Hemerythrin-like domain-containing protein and a minibinder: one replacement after another

The target is the hemerythrin-like domain-containing protein from a Deltaproteobacteria bacterium.

Target sequence: MTSFDALESAHRDIVPRLQMLCDAVRDAGEKDQLVFFDEIRVRIEKAHSVDELLEPFMALSTSAFRGFAMNWESIAILDEVLETSSHISEILARGEETVH

Starting binder sequence: SEEEKKKAIKKLKEKQIDLYEPLIKYFEKELADGNEKKTYGLSDMKIPDIPGVDKEDGEYKLAELIEVLKKVLKKAKEYVAKLN

In silico complex, binder last:
């Protein structure tokens, strides 16, 4: 059982965590952070292929360089998002994903 | 504390650098497979302005994208290496 569905994993594991991050930054009143992460969440949620994941995954890789003043809750959730995204990206890079 | 938060932010930046490498490898694999006509937008990737990296917004073909991302990664590694 070595097959891997990157799109399914992104929808199942990343989208809900990005929703949690969006909720956390919204509750903190951080409107710029909310816009940034919500756009990424929507792009991943609407993706219908691995190719459509690449741009939002790159966007996640840039988030810490944007100068956001993040609270601890948001940092912790983003850490989980990045860990999961890195796992998926490494599988994609090795070519171990299953295509239909 | 602010010092603990600084360390947590540095750790996040290191994880983001880790994410760049497999994505670039994926793009290189796509180029080798003959998918060179695909284009991607740097604004859609939200690539930040990094000192010393000259880039323009717009659609990039895969080979051009790979070159830009490698420059971004190199400068990001240099930037993170200088953090406390």
């Amino acid at each position: 059982m070595t097959s891997f569905d990157a799109l399914e994993s992104a929808h199942r594991d990343i989208v809900p965590r990005l929703q949690m991050l969006c909720d956390a930054v919204r509750d903190a009143g951080e409107k710029d952070q909310l816009v940034f992460f919500d756009e990424i969440r929507v792009r991943i949620e609407k993706a219908h292929s691995v190719d459509e994941l690449l741009e939002p995954f790159m966007a996640l890789s840039t988030s810490a360089f944007r100068g956001f003043a993040m609270n601890w809750e948001s940092i912790a959730i983003l850490d989980e998002v990045l860990e999961t995204s890195s796992h998926i990206s490494e599988i994609l890079a090795r070519g171990e994903e299953t295509v239909h | 504390s602010e010092e603990e938060k600084k360390k947590a932010i540095k750790k996040l930046k290191e994880k983001q650098i880790d994410l760049y490498e497999p994505l670039i490898k994926y793009f290189e694999k796509e180029l080798a497979d003959g998918n060179e006509k695909k284009t991607y937008g740097l604004s859609d990737m939200k690539i930040p302005d990094i000192p010393g990296v000259d880039k323009e917004d717009g659609e990039y073909k895969l080979a051009e994208l790979i070159e830009v991302l490698k420059k971004v990664l190199k400068k990001a590694k240099e930037y993170v290496a200088k953090l406390n």

Every structure, contact and outcome described here was computed, and none was measured in a laboratory.

1. The first mutant carried K to L at position 5 and K to L at position 25, both on the binder's first helix. Predicted affinity was about the same as the starting design's, so the start remained the running best. K5 had made a side-chain hydrogen bond to the backbone of the target's M70 and lain against W72 and I75; L5 kept only W72. Position 25 merely grazed A93 before and after. Perhaps leucine's greasy contact with the tryptophan made up for the lost hydrogen bond.

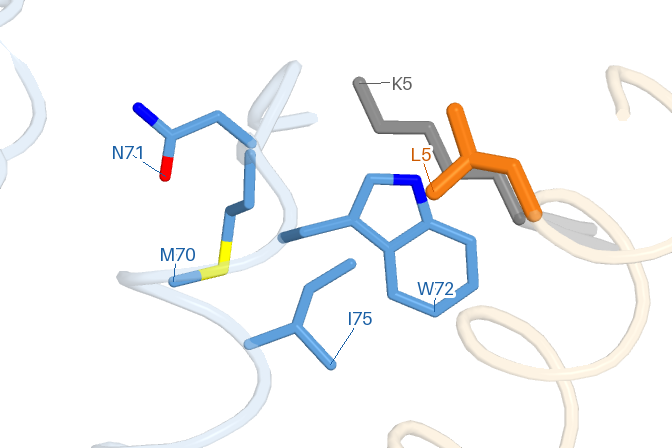
K to L at position 5, near the target's M70, N71, W72 and I75, with the old side chain in gray, the new one in orange and the target's residues in blue. The close-ups each come from a single predicted structure, whose polar contacts are dashed; the text follows the consensus of the predictions, so the two can differ.

2. Next came L to Q at position 19, on helix 1, with V to I at position 80, on helix 2. Predicted affinity did not move appreciably, and the running best stayed put. L19 had rested against the target's S61, S85 and S86. Q19 stayed near S85 and S86 and added hydrogen bonds to S61, S85 and S89. I80 touched F65 just as V80 had. A likely reading is that glutamine, polar but uncharged, suited the serines well enough to replace leucine's contacts.

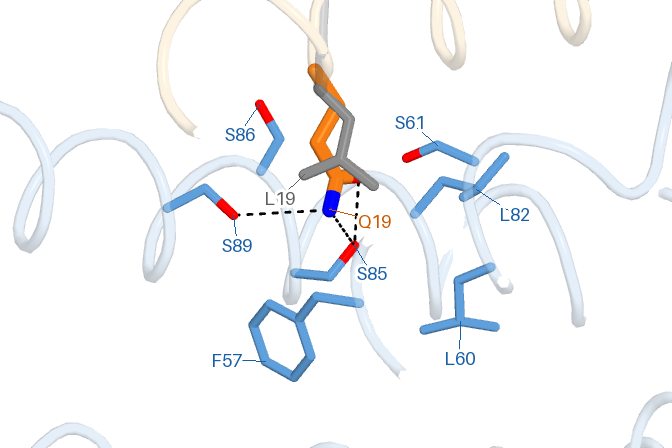
L to Q at position 19, near the target's F57, L60, S61, L82, S85, S86 and S89.

3. The third mutant combined S to I at position 1, in the loop before helix 1, with E to H at position 4, near the start of that helix. Its predicted affinity was lower, and neither replacement was kept. S1 had only brushed the target's W72, and I1 held no lasting contact at all. E4 lay against W72, and so did H4. The contacts do not explain the drop, nor do they say which replacement was responsible.

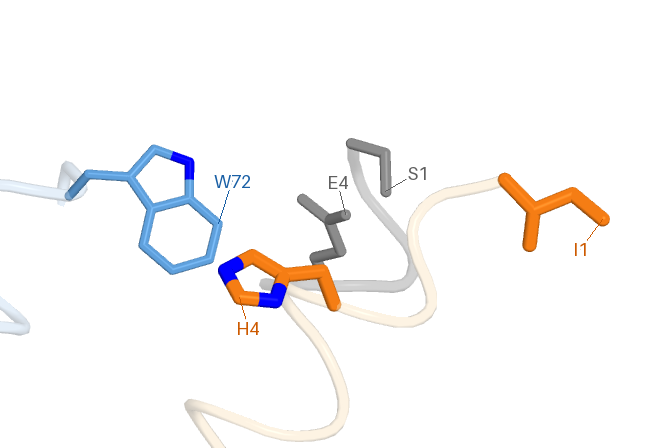
E to H at position 4 and S to I at position 1, near the target's W72.

4. Two helix 1 positions changed next: L to H at position 12 and K to Q at position 29. The result was lower predicted affinity, and the running best was unchanged. H12 kept all of L12's neighbors on the target, I75, L78 and D79, and gained a hydrogen bond to D79. Q29 gave up K29's light touches on L92, A93 and G95. One possible reason is that histidine, more polar than leucine, was a poorer partner for I75 and L78, even with the new hydrogen bond.

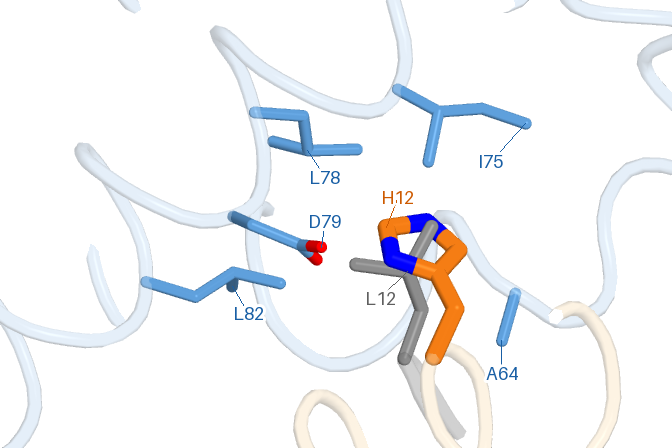
L to H at position 12, near the target's A64, I75, L78, D79 and L82.

5. This mutant paired Y to W at position 26, on helix 1, with M to L at position 45, in the loop after the first strand. Predicted affinity came out lower, and both replacements were dropped. W26 reached more of the target than Y26 had, adding V50, L53, S89 and A93 to L54 and L92. L45 stayed against E55 and M58, but the backbone hydrogen bond between position 45 and A59 was gone. That loss may have outweighed the tryptophan's extra contacts, though the pair was not separated.

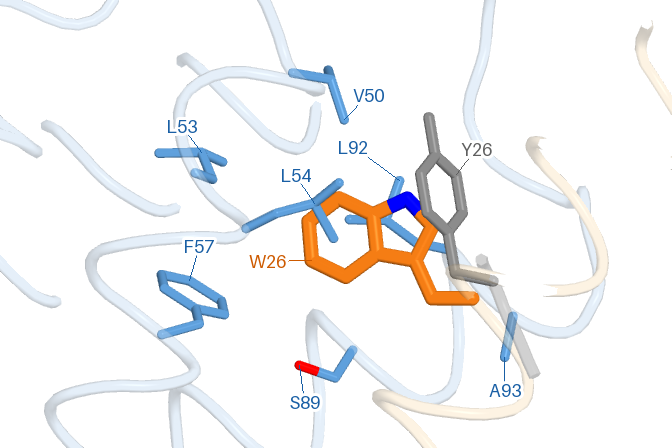
Y to W at position 26, near the target's V50, L53, L54, F57, S89, L92 and A93.

6. Then came P to N at position 22, within helix 1, and A to Y at position 76, on helix 2. Predicted affinity was higher, and both replacements were carried forward in a new running best. P22 had only lain against the target's S89 and E90. N22 kept those neighbors and added side-chain hydrogen bonds to S86, S89 and the backbone of S86. Y76 met F65, as A76 had, but with a larger, aromatic side chain. The new hydrogen bonds are a plausible source of the gain, but Y76 may have shared in it.

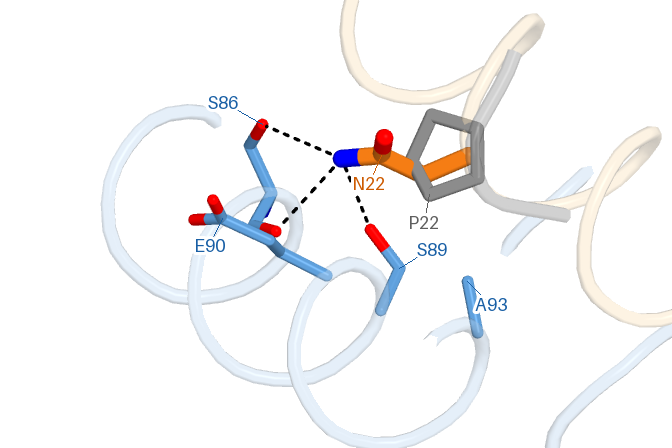
P to N at position 22, near the target's S86, S89, E90 and A93.

7. On that background, L to I at position 12 was joined by N to R at position 22, both on helix 1. Predicted affinity was roughly level with the running best, which was retained. I12 touched the same target residues as L12: I75, L78, D79 and L82. R22 kept the hydrogen bond to the backbone of S86, lost those to the side chains of S86 and S89, and formed a salt bridge with E90. The opposite charges of arginine and E90 may have paid for the lost hydrogen bonds.

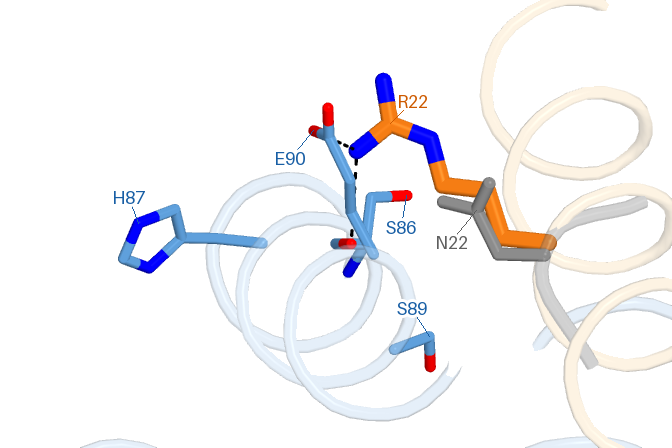
N to R at position 22, near the target's S86, H87, S89 and E90.

8. The eighth mutant had L to R at position 19 and N to H at position 22, one helical turn apart on helix 1. Predicted affinity fell, and the running best held. R19 left L19's neighbors F57, L60 and S61 on the target, and turned up beside L82 and S86 with a hydrogen bond to S85. H22 still lay against S89 and E90 and added A93, but all of N22's hydrogen bonds disappeared. Losing those bonds while placing a charge where leucine had been probably hurt, in proportions that cannot be told.

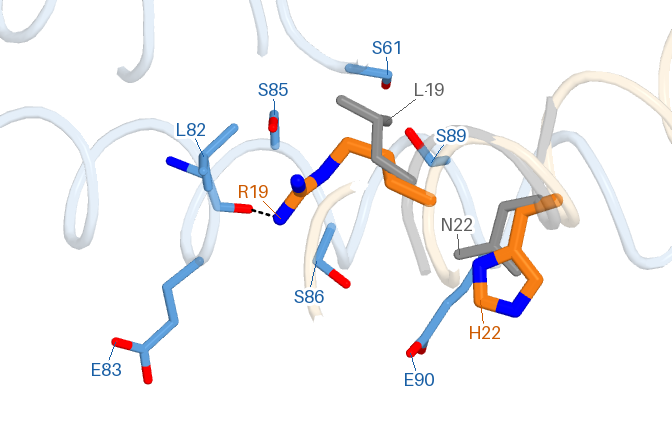
L to R at position 19 and N to H at position 22, near the target's S61, L82, E83, S85, S86, S89 and E90.

9. Here A to I at position 8, on helix 1, came with I to K at position 47, in the loop between the first strand and helix 2. Predicted affinity was far lower, and neither replacement went forward. I8 kept A8's contact with the target's W72 and also reached I75. I47 had rested against M58; K47 lost that contact, though its backbone made a hydrogen bond to R66. A charged lysine is a poor substitute for isoleucine beside a methionine, which may account for part of the fall.

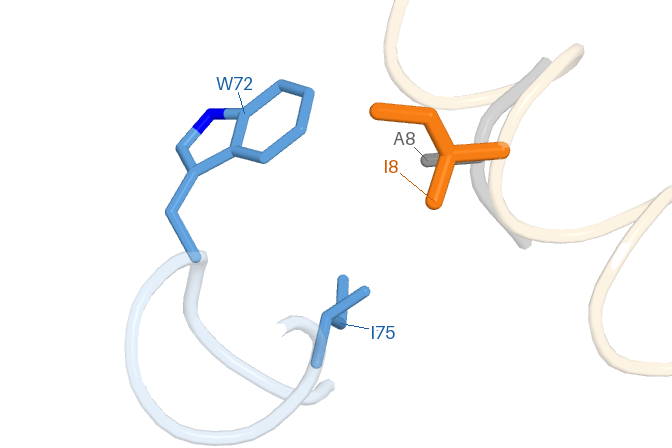
A to I at position 8, near the target's W72 and I75.

10. Two tyrosines were changed together: Y to F at position 26, on helix 1, and Y to N at position 40, on the first strand. This mutant had lower predicted affinity, so the running best stood. F26 kept Y26's neighbors L54 and L92 on the target and gained A93. Y40 had lain against L54 and E55, whereas N40 had no lasting contact with the target. Asparagine is much smaller than tyrosine, so the empty space at position 40 is the likelier culprit, though the pair was never split.

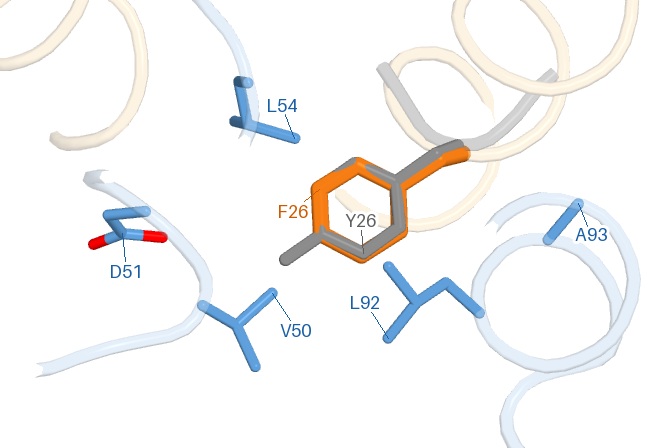
Y to F at position 26, near the target's V50, D51, L54, L92 and A93.

11. I to V at position 17, on helix 1, was tried with V to I at position 80, on helix 2. Predicted affinity was practically unchanged, and the running best was left as it was. Both positions face the target's F65. V17 only skimmed it where I17 had made firmer contact, while I80 touched it much as V80 had. These side chains are all greasy and differ little in size, which may be why so little happened.

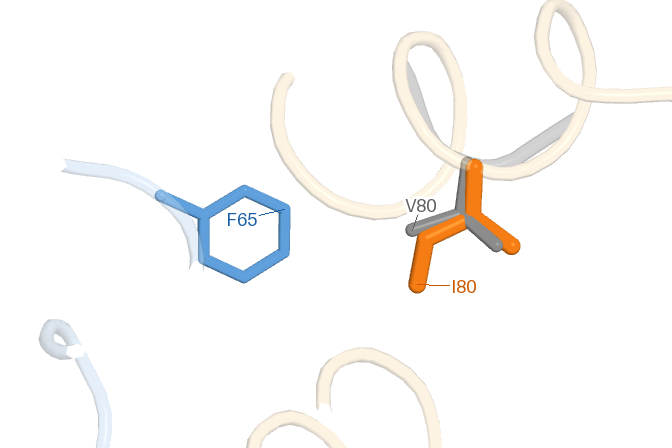
V to I at position 80, near the target's F65.

12. Next, N to P at position 22, on helix 1, was combined with M to L at position 45, in the loop. Predicted affinity dropped a long way, and the running best was kept. P22 retained the target neighbors S89 and E90 but none of N22's hydrogen bonds to S86 and S89. L45 still touched E55 and M58, and again the backbone hydrogen bond with A59 was missing. Proline's side chain cannot form hydrogen bonds, which fits part of the loss; how much belonged to L45 is unknown.

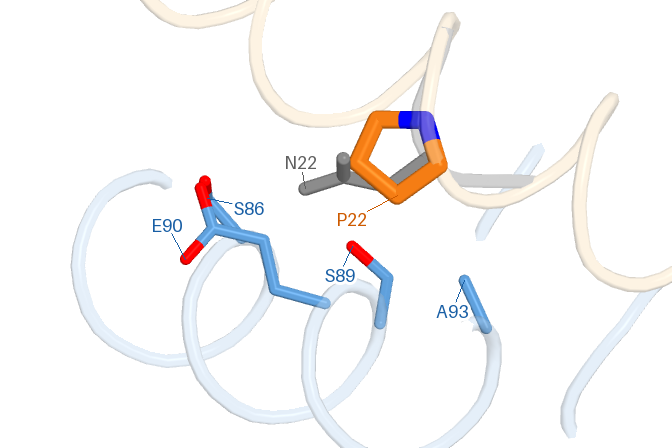
N to P at position 22, near the target's S86, S89, E90 and A93.

13. The following mutant held K to R at position 13 and Y to W at position 26, both on helix 1. Predicted affinity was much the same, and the running best did not change. R13 just grazed the target's A64, where K13 had lain against A64 and F65. W26 kept L54 and L92 and added V50 and A93. The larger aromatic ring may have balanced the weaker contact at position 13. Tryptophan at position 26 had also been in the fifth mutant, which did worse, but there it came with L45.

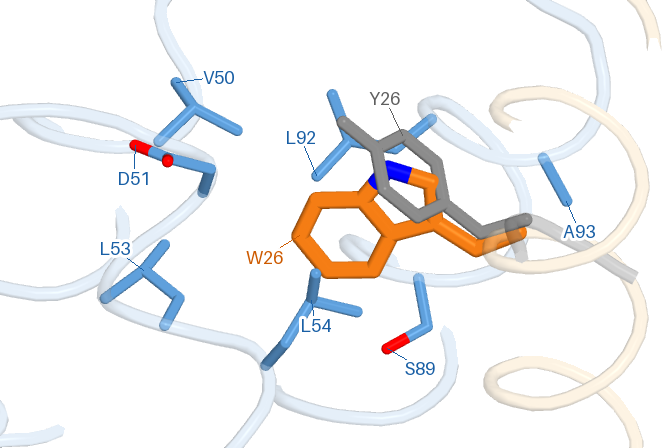
Y to W at position 26, near the target's V50, D51, L53, L54, S89, L92 and A93.

14. Q to N at position 16, on helix 1, was paired with D to N at position 44, in the loop after the first strand. Predicted affinity was higher, and both replacements entered the running best. N16 kept a hydrogen bond to the target's S63, exchanged backbone partners L60 and A64 for S61, and touched F65 instead of L82. D44 had formed a salt bridge with R43 but sat close to the negative E55. N44 gave up the salt bridge, and its backbone made a hydrogen bond to R43. Relief from the repulsion with E55 may have helped, though N16 could equally be responsible.

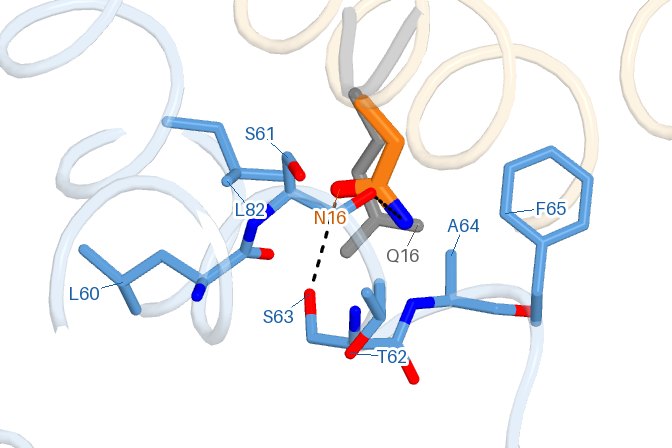
Q to N at position 16, near the target's L60, S61, T62, S63, A64, F65 and L82.

15. E to K at position 3, near the start of helix 1, was joined by G to N at position 41, on the first strand. Predicted affinity was higher again, and both replacements were carried forward. Position 3 had no lasting contact with the target before or after. G41 had only skimmed the target's E55; N41 made a backbone hydrogen bond to it. Asparagine is less flexible than glycine, which may have steadied the strand there, but the contacts cannot rule out a contribution from K3.

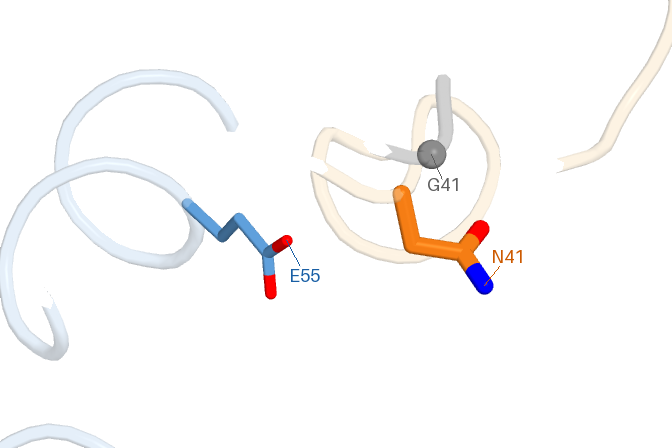
G to N at position 41, near the target's E55.

16. I to L at position 17 and Y to W at position 20 came next, both on helix 1. Predicted affinity was lower, and the running best remained. L17 touched the target's F65 just as I17 had. W20 kept Y20's neighbors M58 and S61 and added T62, while the backbone hydrogen bond from the binder's K46 to T62 was lost. The bulkier tryptophan may have crowded this spot, but that is a tentative reading, and the contacts do not settle it.

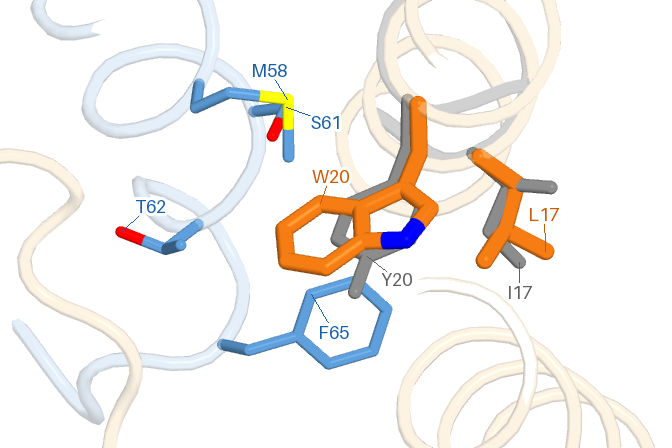
Y to W at position 20 and I to L at position 17, near the target's M58, S61, T62 and F65.

17. This mutant carried S to V at position 1, in the opening loop, and F to K at position 27, on helix 1. Predicted affinity was far lower, and the running best stayed. V1 grazed the target's W72 no more firmly than S1 had. F27 had lain against L54 and M58. K27 kept L54, lost M58 and formed a salt bridge with D51. The new charge pairing evidently did not rescue the design, perhaps because lysine is a weak replacement for a greasy aromatic ring beside L54 and M58.

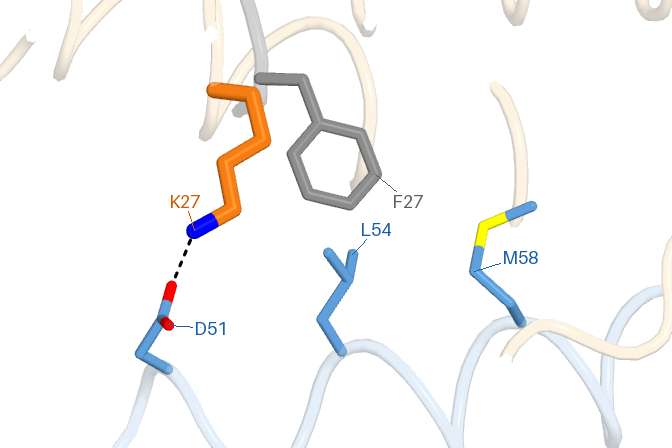
F to K at position 27, near the target's D51, L54 and M58.

18. Then two methionines went into helix 1, I to M at position 17 and F to M at position 27. Predicted affinity was lower, and the running best was not replaced. M17 still met the target's F65. M27 kept L54 but, like K27 before it, lost M58. Methionine is greasy but has no aromatic ring, so the broad face of phenylalanine may matter at position 27. M17 could still have contributed.

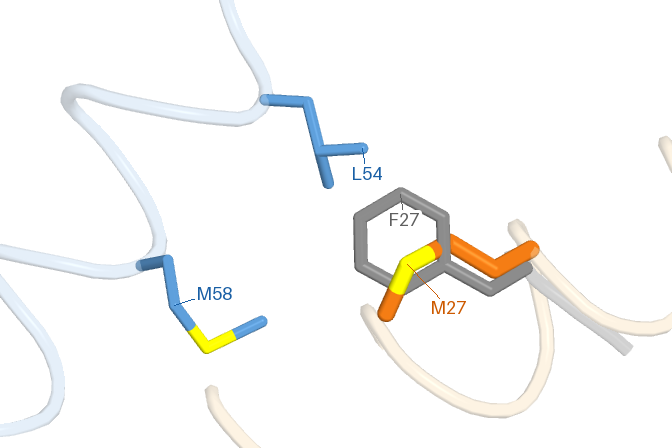
F to M at position 27, near the target's L54 and M58.

19. K to R at position 15, on helix 1, was tested with Y to M at position 76, on helix 2. Predicted affinity held steady, and the running best stayed as it was. R15 kept the salt bridge with the target's D79 and the contact with L82; it lay beside E83 but no longer formed a salt bridge with it. M76 touched F65, as Y76 had. Arginine and lysine carry the same positive charge, which probably explains the small effect at position 15.

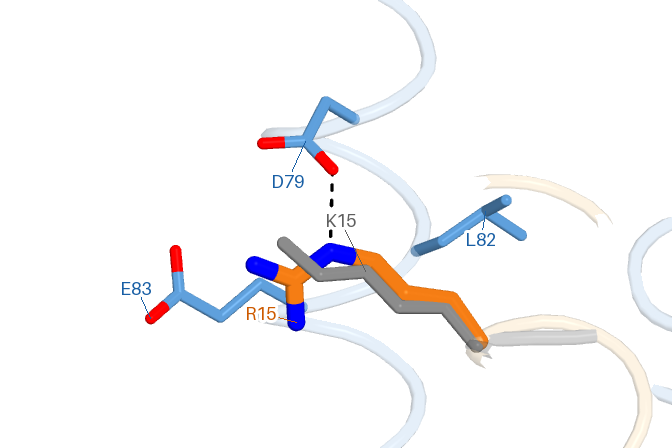
K to R at position 15, near the target's D79, L82 and E83.

The overall best was therefore the design from the fifteenth mutant, carrying E3K, Q16N, P22N, G41N, D44N and A76Y. Its predicted affinity was far higher than the starting design's.

Final binder sequence: SEKEKKKAIKKLKEKNIDLYENLIKYFEKELADGNEKKTYNLSNMKIPDIPGVDKEDGEYKLAELIEVLKKVLKKYKEYVAKLN

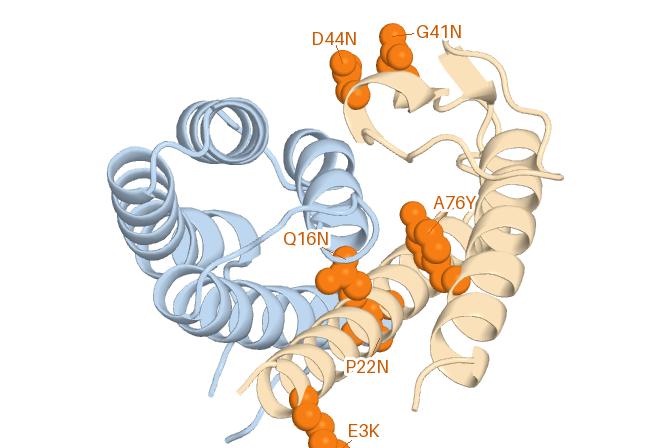
The whole final complex, with the target in pale blue, the binder in pale orange and the side chains that differ from the start shown as orange spheres.

So what does this target seem to want from a binder? The predictions favor a first helix whose greasy and polar positions each match their surroundings. Position 12 faces I75 and L78 and favors leucine or isoleucine; histidine there came with a loss. Position 27, against L54 and M58, favors phenylalanine, and both lysine and methionine accompanied lower predictions. Position 26 appears to accept tyrosine or tryptophan beside L54 and L92.

Near S86, S89 and E90, position 22 favors asparagine, with arginine a reasonable alternative; proline and histidine were in mutants that did worse. Position 19 seems to tolerate leucine or glutamine, while arginine is doubtful. Position 15 favors a positive charge facing D79 and E83. Position 16 may prefer asparagine near S61 and S63.

On the strand and loop, the predictions favor keeping tyrosine at position 40 against L54 and E55, and asparagine at positions 41 and 44, where a negative charge would sit close to E55. Methionine at position 45 looks safer than leucine, and isoleucine at position 47 safer than lysine. Around F65, positions 17, 76 and 80 took several greasy side chains with little change, though leucine and methionine at position 17 appeared only in mutants that did worse.

The main things to avoid are charge in the greasy patches, proline at position 22 and a small side chain at position 40. Because the replacements always came in pairs, each of these lessons is a lead to be tested singly.